# A nanobody against the Streptomyces glycine cleavage system H protein

This site on the Streptomyces glycine cleavage system H protein is crowded with aspartates and glutamates, interspersed with leucines and aromatic rings. A binder has to cover the nonpolar groups while compensating the carboxylates for the water they lose. All structures and binding outcomes here come from computation, not measurement.

Target sequence: MVPEELKYTEKHVWVLRTGEDEVRVGITDNAQDRLGTVVSAHLPRVGEIFTTGQGMGQVKSAAAAFDVYVPLSGKVVAVNDELVSNPGAANEDPYGEGWLVAIDLTDTGELDDLLDASAYERLVDQG

Starting nanobody: QVQLVESGGGLVQPGRSLRLSCAASGYKHPFLFMAWYRQAPGKQRELVASILLGGDTKYADSVKGRFTISRDNGKNTVYLQMNSLKPEDTAVYYCNVSFGNYWGQGTQVTVSS

Modelled complex:
């Protein structure tokens, strides 16, 4: 499942622009499927600042950990506190209840580097 | 846990208006994607309109200029204002959130003399 409305990274992170300088971020359906049943998520704190490509947290199953790389430079302004008590939301609803963080962007030009749905589908189909 | 409750359907004459509502419960954050679909007898379910958390909208060609989708994030509710209704708009209308993951029960809209 690769929604046309979203943008993507090669590290299996989806991005929705929710304002001029704000995005919502999570892991793709492909990532949750490969990872298996998620048992925990380790997310950054509100206020932390990242540069594109830095590790910002992990989503873990019994078998593996998935490193989450920040898709765009900015400051974390919200985290999904529901994942503490319901980590399986990352499996059941990766594009909804399974969101991870919201980021206030420091460089909106970086949005132009993201993959559209077609480009991301080609990437996951080659795997 | 996510539950969708639709309302506002009914029987109306051509040219009249209806407003559909769908309230989502069981989740406190706004959904990224909210939409209305419809299904007429013997036809496939089709997208009518969608709205993203950032405000971007999409409409089926057959309803552009007549229907308006909107949302209230504080109530986690999506609306469909349907103006200038035609007999061809007769269908069961379904609320959808999260890119097809959660569906309402549907509400009947019938446009006839």
């Amino acid at each position: 499942m690769v929604p046309e409305e979203l943008k993507y990274t090669e590290k299996h992170v989806w991005v929705l622009r929710t304002g001029e300088d704000e995005v919502r971020v999570g892991i793709t359906d492909n990532a949750q499927d490969r990872l298996g049943t998620v048992v925990s998520a380790h997310l950054p704190r509100v206020g932390e600042i990242f540069t594109t490509g830095q590790g910002m947290g992990q989503v873990k199953s019994a078998a593996a950990a998935f490193d989450v790389y920040v898709p765009l430079s900015g400051k974390v302004v919200a985290v999904n506190d529901e994942l503490v008590s319901n980590p399986g939301a990352a499996n059941e609803d990766p594009y909804g209840e399974g969101w991870l963080v919201a980021i206030d962007l420091t460089d909106t030009g970086e949005l132009d580097d993201l993959l559209d749905a077609s480009a991301y589908e080609r990437l996951v189909d080659q795997g | 846990q996510v539950q969708l409750v639709e309302s506002g359907g009914g029987l109306v004459q051509p040219g009249r208006s209806l407003r559909l509502s769908c309230a989502a419960s069981g989740y406190k954050h706004p959904f990224l994607f909210m939409a209305w679909y419809r299904q007429a007898p013997g036809k496939q379910r089709e997208l009518v309109a969608s709205i993203l958390l950032g405000g971007d909208t999409k409409y089926a060609d057959s309803v552009k200029g007549r229907f308006t989708i909107s949302r209230d994030n504080g109530k986690n509710t999506v609306y469909l204002q349907m103006n200038s209704l035609k007999p061809e708009d007769t269908a069961v209308y379904y609320c959808n959130v999260s890119f097809g993951n959660y569906w309402g029960q549907g509400t009947q809209v019938t446009v006839s003399s």

Numbering runs sequentially along each chain, without an antibody scheme. Every substitution is in the binder, and each design is built on and compared with the current lead, initially the starting nanobody.

## 1. Tyr102Asn

Tyr102, in CDR3, lies against target Asp93 and hydrogen bonds to Glu97. The predicted binding call for Tyr102Asn is a large loss. No reliable bound arrangement emerges. Asparagine can still donate a hydrogen bond, but probably lacks the reach and flat surface of the phenol.

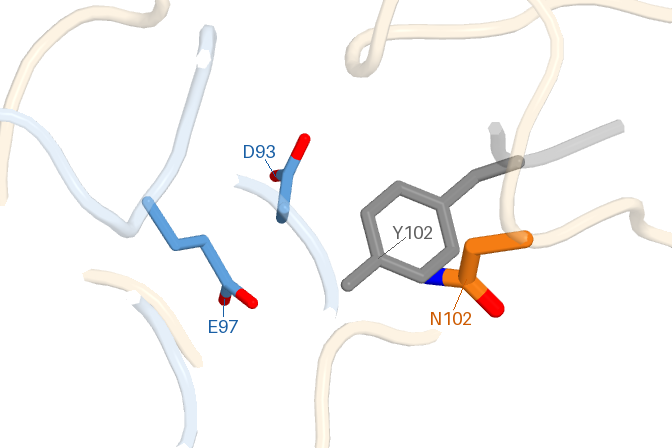
Tyr102Asn beside target Asp93 and Glu97, with the old side chain gray, the new one orange and target residues blue. Dashes in these pictures mark polar contacts in a single prediction; the discussion ignores those that don't recur across predictions.

## 2. Tyr27Arg

Tyr27, in CDR1, rests on target Glu82 and Glu97 and hydrogen bonds to Trp99 and the Glu97 backbone. Relative to the current lead, Tyr27Arg greatly weakens the modelled association. The binder cannot be placed with confidence, suggesting that a positive charge does not replace this ring, even among acids.

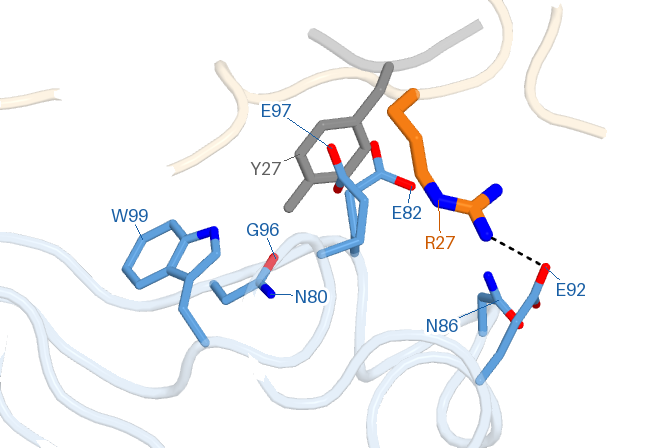
Tyr27Arg with target Glu82, Glu92, Glu97 and Trp99.

## 3. Tyr27Trp

This substitution enlarges the same ring, which touches target Glu82, Glu97 and Trp99. Tyr27Trp is computed to be worse. The indole keeps the packing against Glu97 but loses Glu82 and the hydrogen bonds, so tyrosine's particular shape and hydroxyl seem to matter beyond aromaticity.

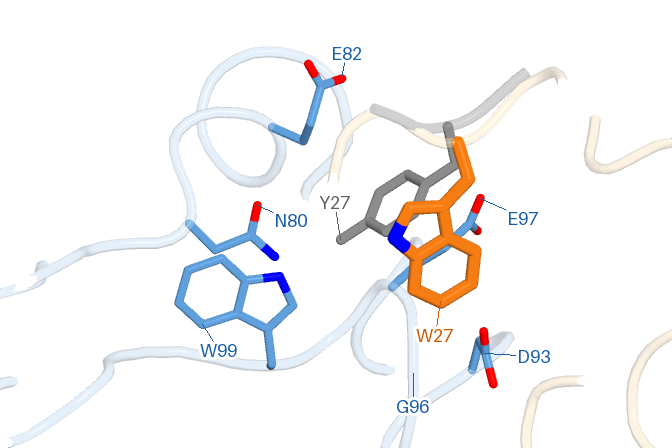
Tyr27Trp with target Asn80, Glu82, Glu97 and Trp99.

## 4. Leu32Met

Leu32, in CDR1, sits on the nonpolar side chains of target Trp14 and Leu16. With Leu32Met in place, the binder is predicted to outbind the current lead.

Methionine keeps those partners and also reaches target Arg24, Gly96 and Trp99, perhaps because its longer, unbranched chain follows the surface more easily. Elsewhere, binder Tyr27 gains a hydrogen bond to target Asn80, while binder Leu53 and Tyr102 settle against target Arg24 and Glu97, respectively. Met32 is carried forward.

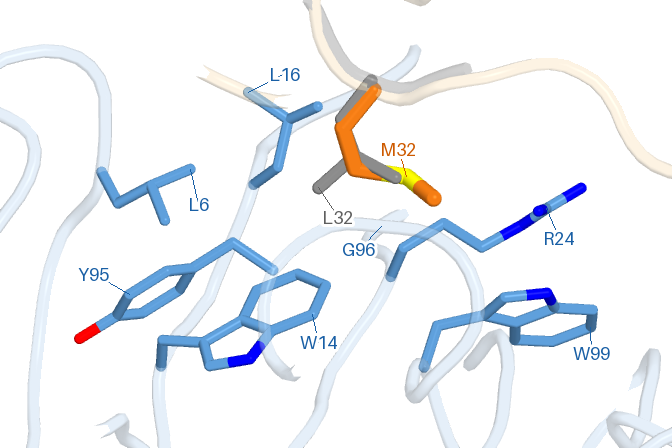
Leu32Met with target Trp14, Leu16, Arg24, Gly96 and Trp99.

## 5. His29Tyr

His29, in CDR1, hydrogen bonds to target Asp81 and leans on Trp99. The computed binding call for His29Tyr is a loss. Tyrosine preserves these interactions and adds packing against target Glu82, while binder Tyr102 loses its packing against target Glu97. That exchange does not clearly explain the result.

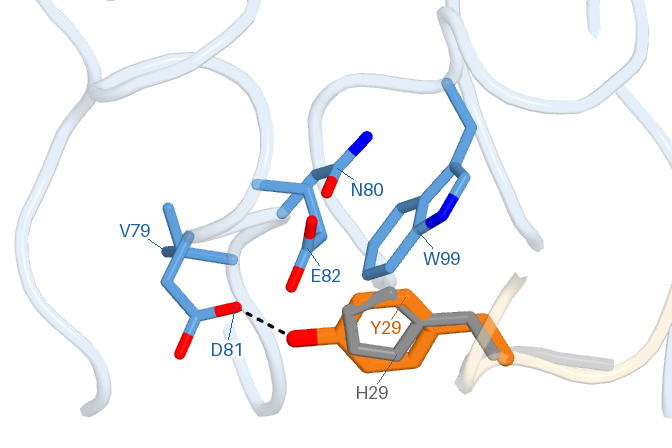
His29Tyr with target Asp81, Glu82 and Trp99.

## 6. Tyr27Leu, Lys28Gly and His29Phe

These CDR1 substitutions replace Tyr27, which touches target Asn80, Glu82, Glu97 and Trp99; Lys28, which forms salt bridges with target Asp81 and Glu82; and His29, which meets target Asp81 and Trp99. Together they sharply weaken the predicted association relative to the current lead. No dependable complex results. Stripping the polar groups from this stretch plausibly leaves the target's acids without partners, though no single substitution can be blamed.

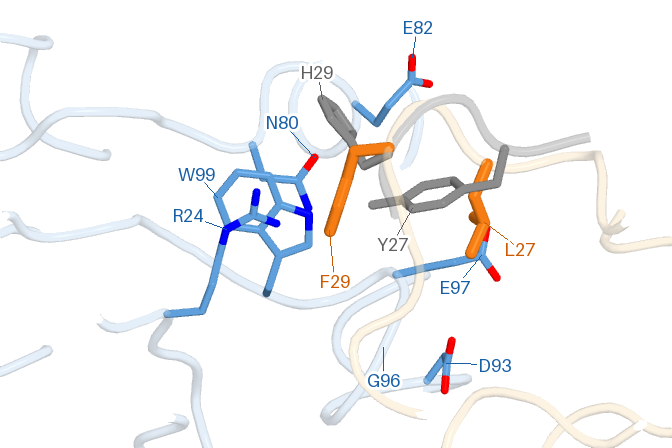
Tyr27Leu and His29Phe, superimposed on the earlier design's pose, with target Asn80, Glu82, Glu97 and Trp99.

## 7. Lys28Arg, Phe99Leu and Tyr102Asn

Binder Lys28 pairs with target Asp81 and Glu82. In CDR3, Phe99 nestles among target Met1, Pro3, Glu5, Leu6 and Tyr95, and Tyr102 meets target Asp93 and Glu97. For Lys28Arg, Phe99Leu and Tyr102Asn together, the prediction is far worse, and the binding geometry is uncertain. Tyr102Asn, damaging alone in design 1, could account for this, so little is learned about the charge-preserving arginine.

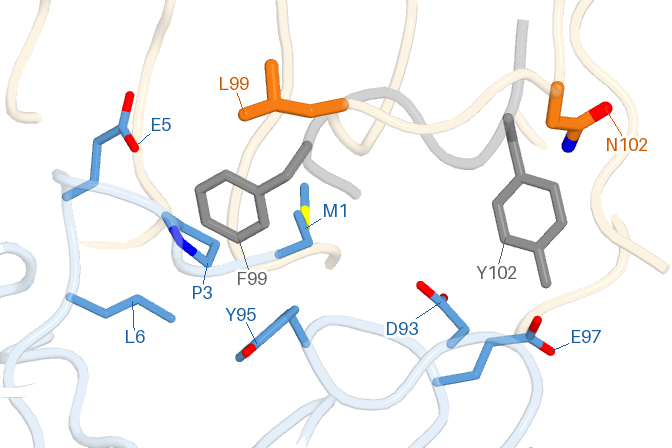
Phe99Leu and Tyr102Asn, superimposed on the earlier design's pose, with target Pro3, Leu6, Asp93, Tyr95 and Glu97.

## 8. Phe99Val

A small, branched side chain replaces the ring lying between the target's N-terminal segment and its Tyr95. With Phe99Val in place, the binder is expected to fall far short of the current lead. It finds no convincing position on the target. Valine is probably too short to span that patch.

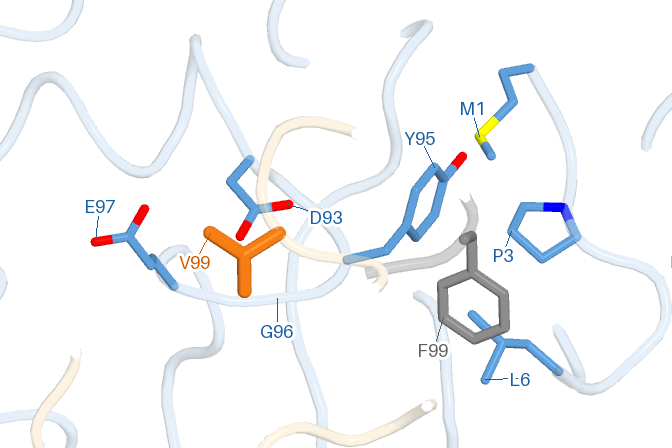
Phe99Val, superimposed on the earlier design's pose, with target Met1, Pro3, Leu6 and Tyr95.

## 9. Phe33Trp

Phe33, in CDR1, lies against target Glu5. The modelled binding call for Phe33Trp is a large loss. There is no trustworthy complex to inspect, but the bulkier indole may crowd the target or disturb the binder's own loops.

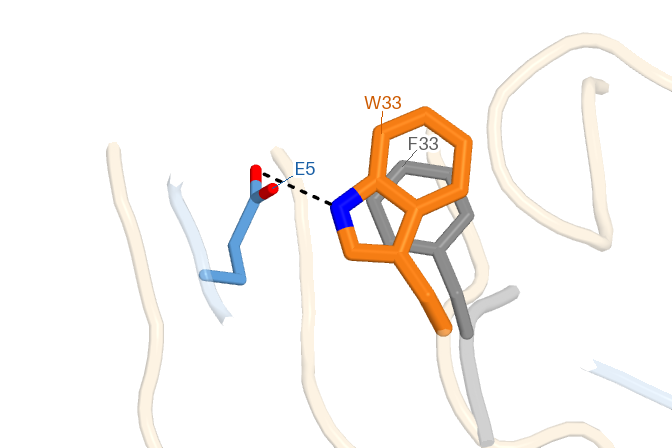
Phe33Trp with target Glu5.

## 10. Phe99Leu

Leucine, longer than valine, now stands alone in place of the ring touching target Met1, Pro3, Glu5, Leu6 and Tyr95. Relative to the current lead, Phe99Leu greatly weakens the computed association and leaves the pose unresolved. Taken with design 8, this suggests that the patch needs a broad, flat ring as well as hydrophobicity.

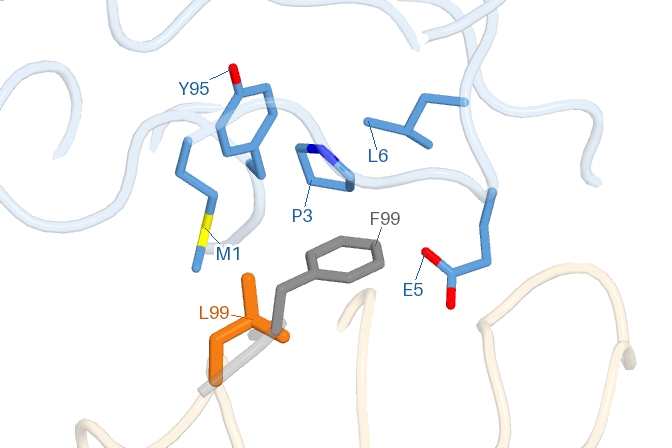
Phe99Leu with target Met1, Pro3, Glu5, Leu6 and Tyr95.

## 11. Asn101Lys

Asn101, in CDR3, hydrogen bonds to target Asp93 and the Glu92 backbone. For Asn101Lys, the predicted call is better.

Lysine keeps the backbone bond and trades the Asp93 interaction for a salt bridge with Glu92. Charge complementarity likely outweighs that trade and the loss of binder Tyr102's packing against target Asp93 and Glu97. Lys101 joins Met32 in the current lead.

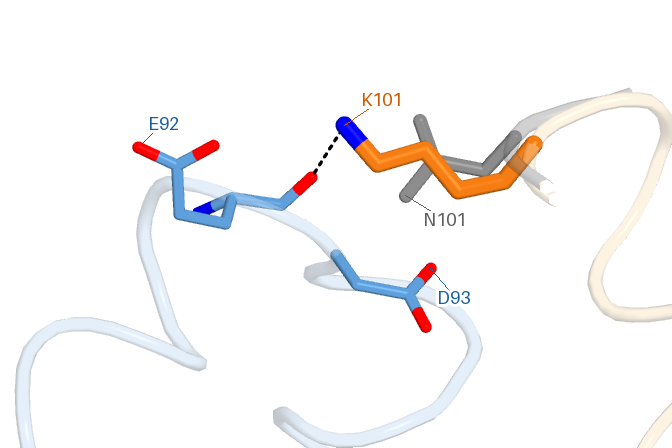
Asn101Lys with target Glu92 and Asp93.

## 12. His29Phe, Ser98Gly and Lys101Val

Binder His29, Ser98 and Lys101 make polar contacts with target Asp81, Asp93 and Glu92, respectively. With phenylalanine, glycine and valine in their places, the binder is predicted to underperform the current lead by a wide margin. No clear binding mode appears. None of the replacements offers a side-chain hydrogen bond, a likely cause, although their effects cannot be separated.

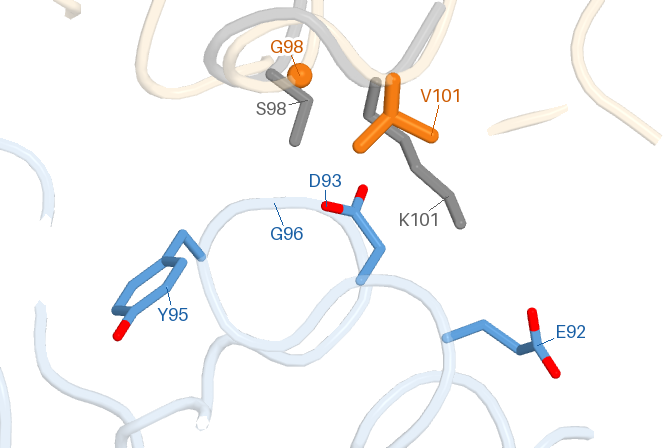
Lys101Val and Ser98Gly, superimposed on the earlier design's pose, with target Glu92, Asp93 and Tyr95.

## 13. Tyr27Phe, Leu52Phe and Gly54Asp

Tyr27Phe removes the hydroxyl from a residue that hydrogen bonds to target Asn80, Trp99 and the Glu97 backbone. In CDR2, Leu52Phe enlarges a side chain touching target Glu5 and Leu16, and Gly54Asp adds an acid where glycine only grazes target Arg17 and Thr18. The computed binding call is a large loss, with no well-defined complex. Lost hydrogen bonds, crowding or repulsion from an acidic target could each contribute.

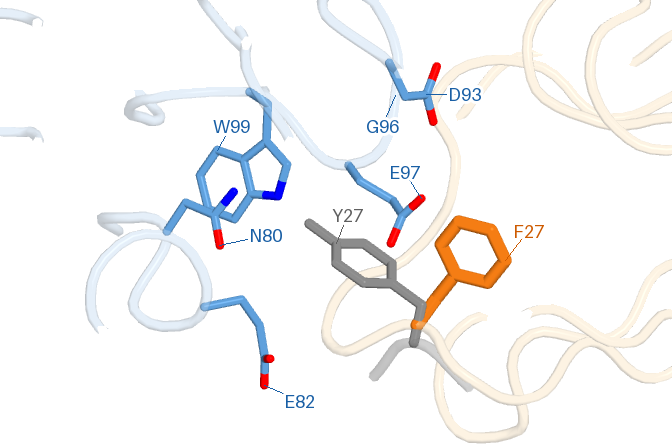
Tyr27Phe, superimposed on the earlier design's pose, with target Asn80, Glu82, Glu97 and Trp99.

## 14. Phe33Ile

A branched aliphatic chain replaces the ring beside target Glu5. Relative to the current lead, Phe33Ile weakens the predicted association. Isoleucine still touches Glu5, but binder Tyr27 loses its bond to target Asn80, and binder Met32 leaves target Gly96. Together with the tryptophan result, this suggests that side-chain shape here influences how CDR1 sits.

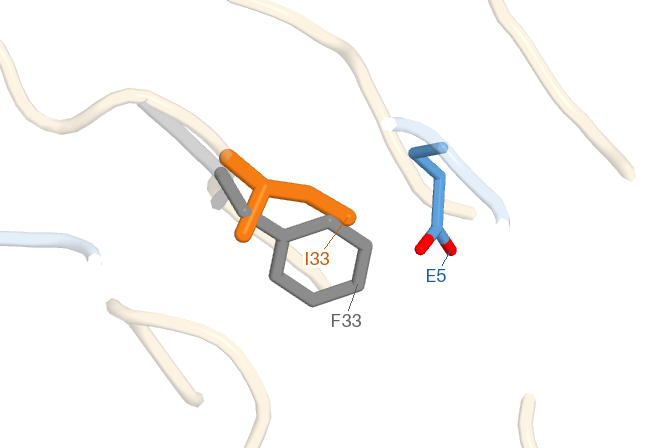
Phe33Ile with target Glu5.

## 15. His29Tyr, Phe31Ile and Phe33Tyr

In CDR1, His29 engages target Asp81 and Trp99, Phe31 just brushes target Asp93 and Glu97, and Phe33 rests on target Glu5. For His29Tyr, Phe31Ile and Phe33Tyr combined, the modelled call is better, and all three are carried forward.

Binder Tyr29 keeps histidine's partners and adds target Glu82, binder Tyr33 stays on target Glu5, and binder Ile31 makes no lasting contact. Nearby, binder Tyr27 gains a hydrogen bond to target Asp93 while giving up Asn80, Glu82 and the Glu97 backbone. The backbone of binder Pro30 bonds to target Arg24, and binder Met32 reaches target Leu6.

The loop seems to reseat as a whole. His29Tyr alone is unfavorable in design 5, so context probably matters, and no single substitution can take the credit.

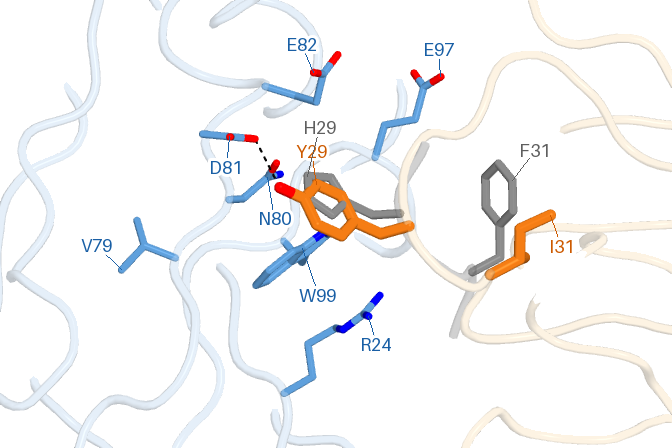
His29Tyr and Phe31Ile with target Arg24, Asp81, Glu82, Glu97 and Trp99.

## 16. Tyr29Thr, Ser98Gln and Phe99Leu

On the binder, Tyr29 meets target Asp81, Glu82 and Trp99, Ser98 hydrogen bonds to target Asp93, and Phe99 covers target Pro3, Glu5, Leu6 and Tyr95. With Tyr29Thr, Ser98Gln and Phe99Leu in place, the binder is expected to trail far behind the current lead. Its placement is unreliable. Phe99Leu may suffice to explain this, given design 10.

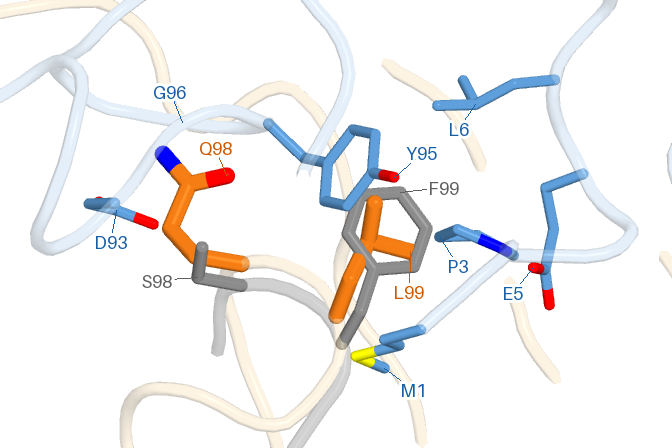
Phe99Leu and Ser98Gln with target Pro3, Glu5, Leu6, Asp93 and Tyr95.

## 17. Met32Leu

This substitution restores the starting leucine where Met32 now touches target Leu6, Trp14, Leu16, Arg24 and Tyr95. The predicted binding call is essentially no change, and the current lead keeps Met32. Leucine holds Trp14, Leu16 and Arg24 but misses Leu6 and Tyr95. Methionine's earlier advantage may therefore depend on the surrounding loop.

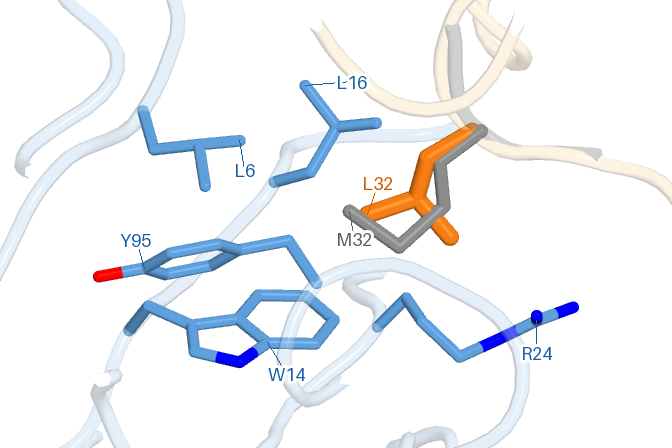
Met32Leu with target Leu6, Trp14, Leu16, Arg24 and Tyr95.

## What the target wants from a binder

The best overall is design 15, which carries His29Tyr, Phe31Ile, Leu32Met, Phe33Tyr and Asn101Lys. It is predicted to bind far better than the starting nanobody, with a confidently modelled interface.

Final sequence: QVQLVESGGGLVQPGRSLRLSCAASGYKYPIMYMAWYRQAPGKQRELVASILLGGDTKYADSVKGRFTISRDNGKNTVYLQMNSLKPEDTAVYYCNVSFGKYWGQGTQVTVSS

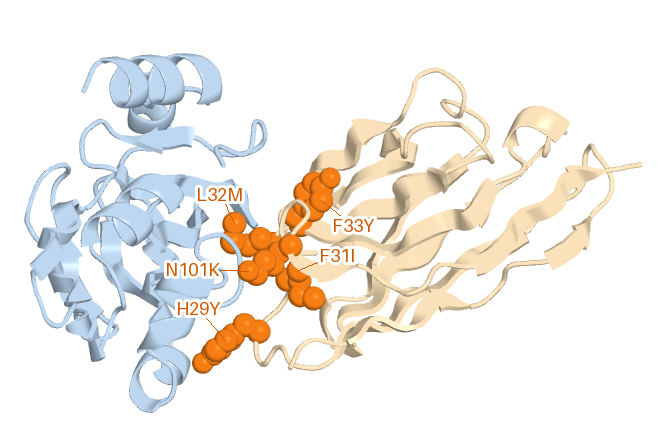
The whole final complex, with the target pale blue, the binder pale orange and side chains that differ from the start as orange spheres.

The predictions favor nonpolar anchors in CDR1 and CDR3. Binder position 99 calls for phenylalanine against the target's N-terminal segment and Tyr95. Position 32 covers target Trp14 and Leu16, where methionine and leucine serve about equally in the final loop. Position 33 suits phenylalanine or, in the final combination, tyrosine.

Around these anchors, they favor hydrogen-bond donors and well-placed positive charges facing the acids: binder Tyr27 and Ser98 toward target Asp93, binder Lys28 and Tyr29 toward target Asp81 and Glu82, and binder Lys101 toward target Glu92. Lys101 retains its backbone hydrogen bond in the final model, though not its salt bridge. Support for Lys28 and Ser98 is indirect, since neither is changed alone, and Tyr29 is best kept together with Ile31 and Tyr33. Binder Tyr102 also looks worth retaining, although it is not among the final contacts.

The predictions disfavor valine or leucine at binder position 99, arginine or tryptophan at 27, tryptophan or isoleucine at 33, asparagine at 102, and removing several polar partners at once. On this acidic surface, added charge is predicted to help where it preserves an existing hydrogen bond, as at 101, and to hurt where it displaces a well-fitted ring, as at 27.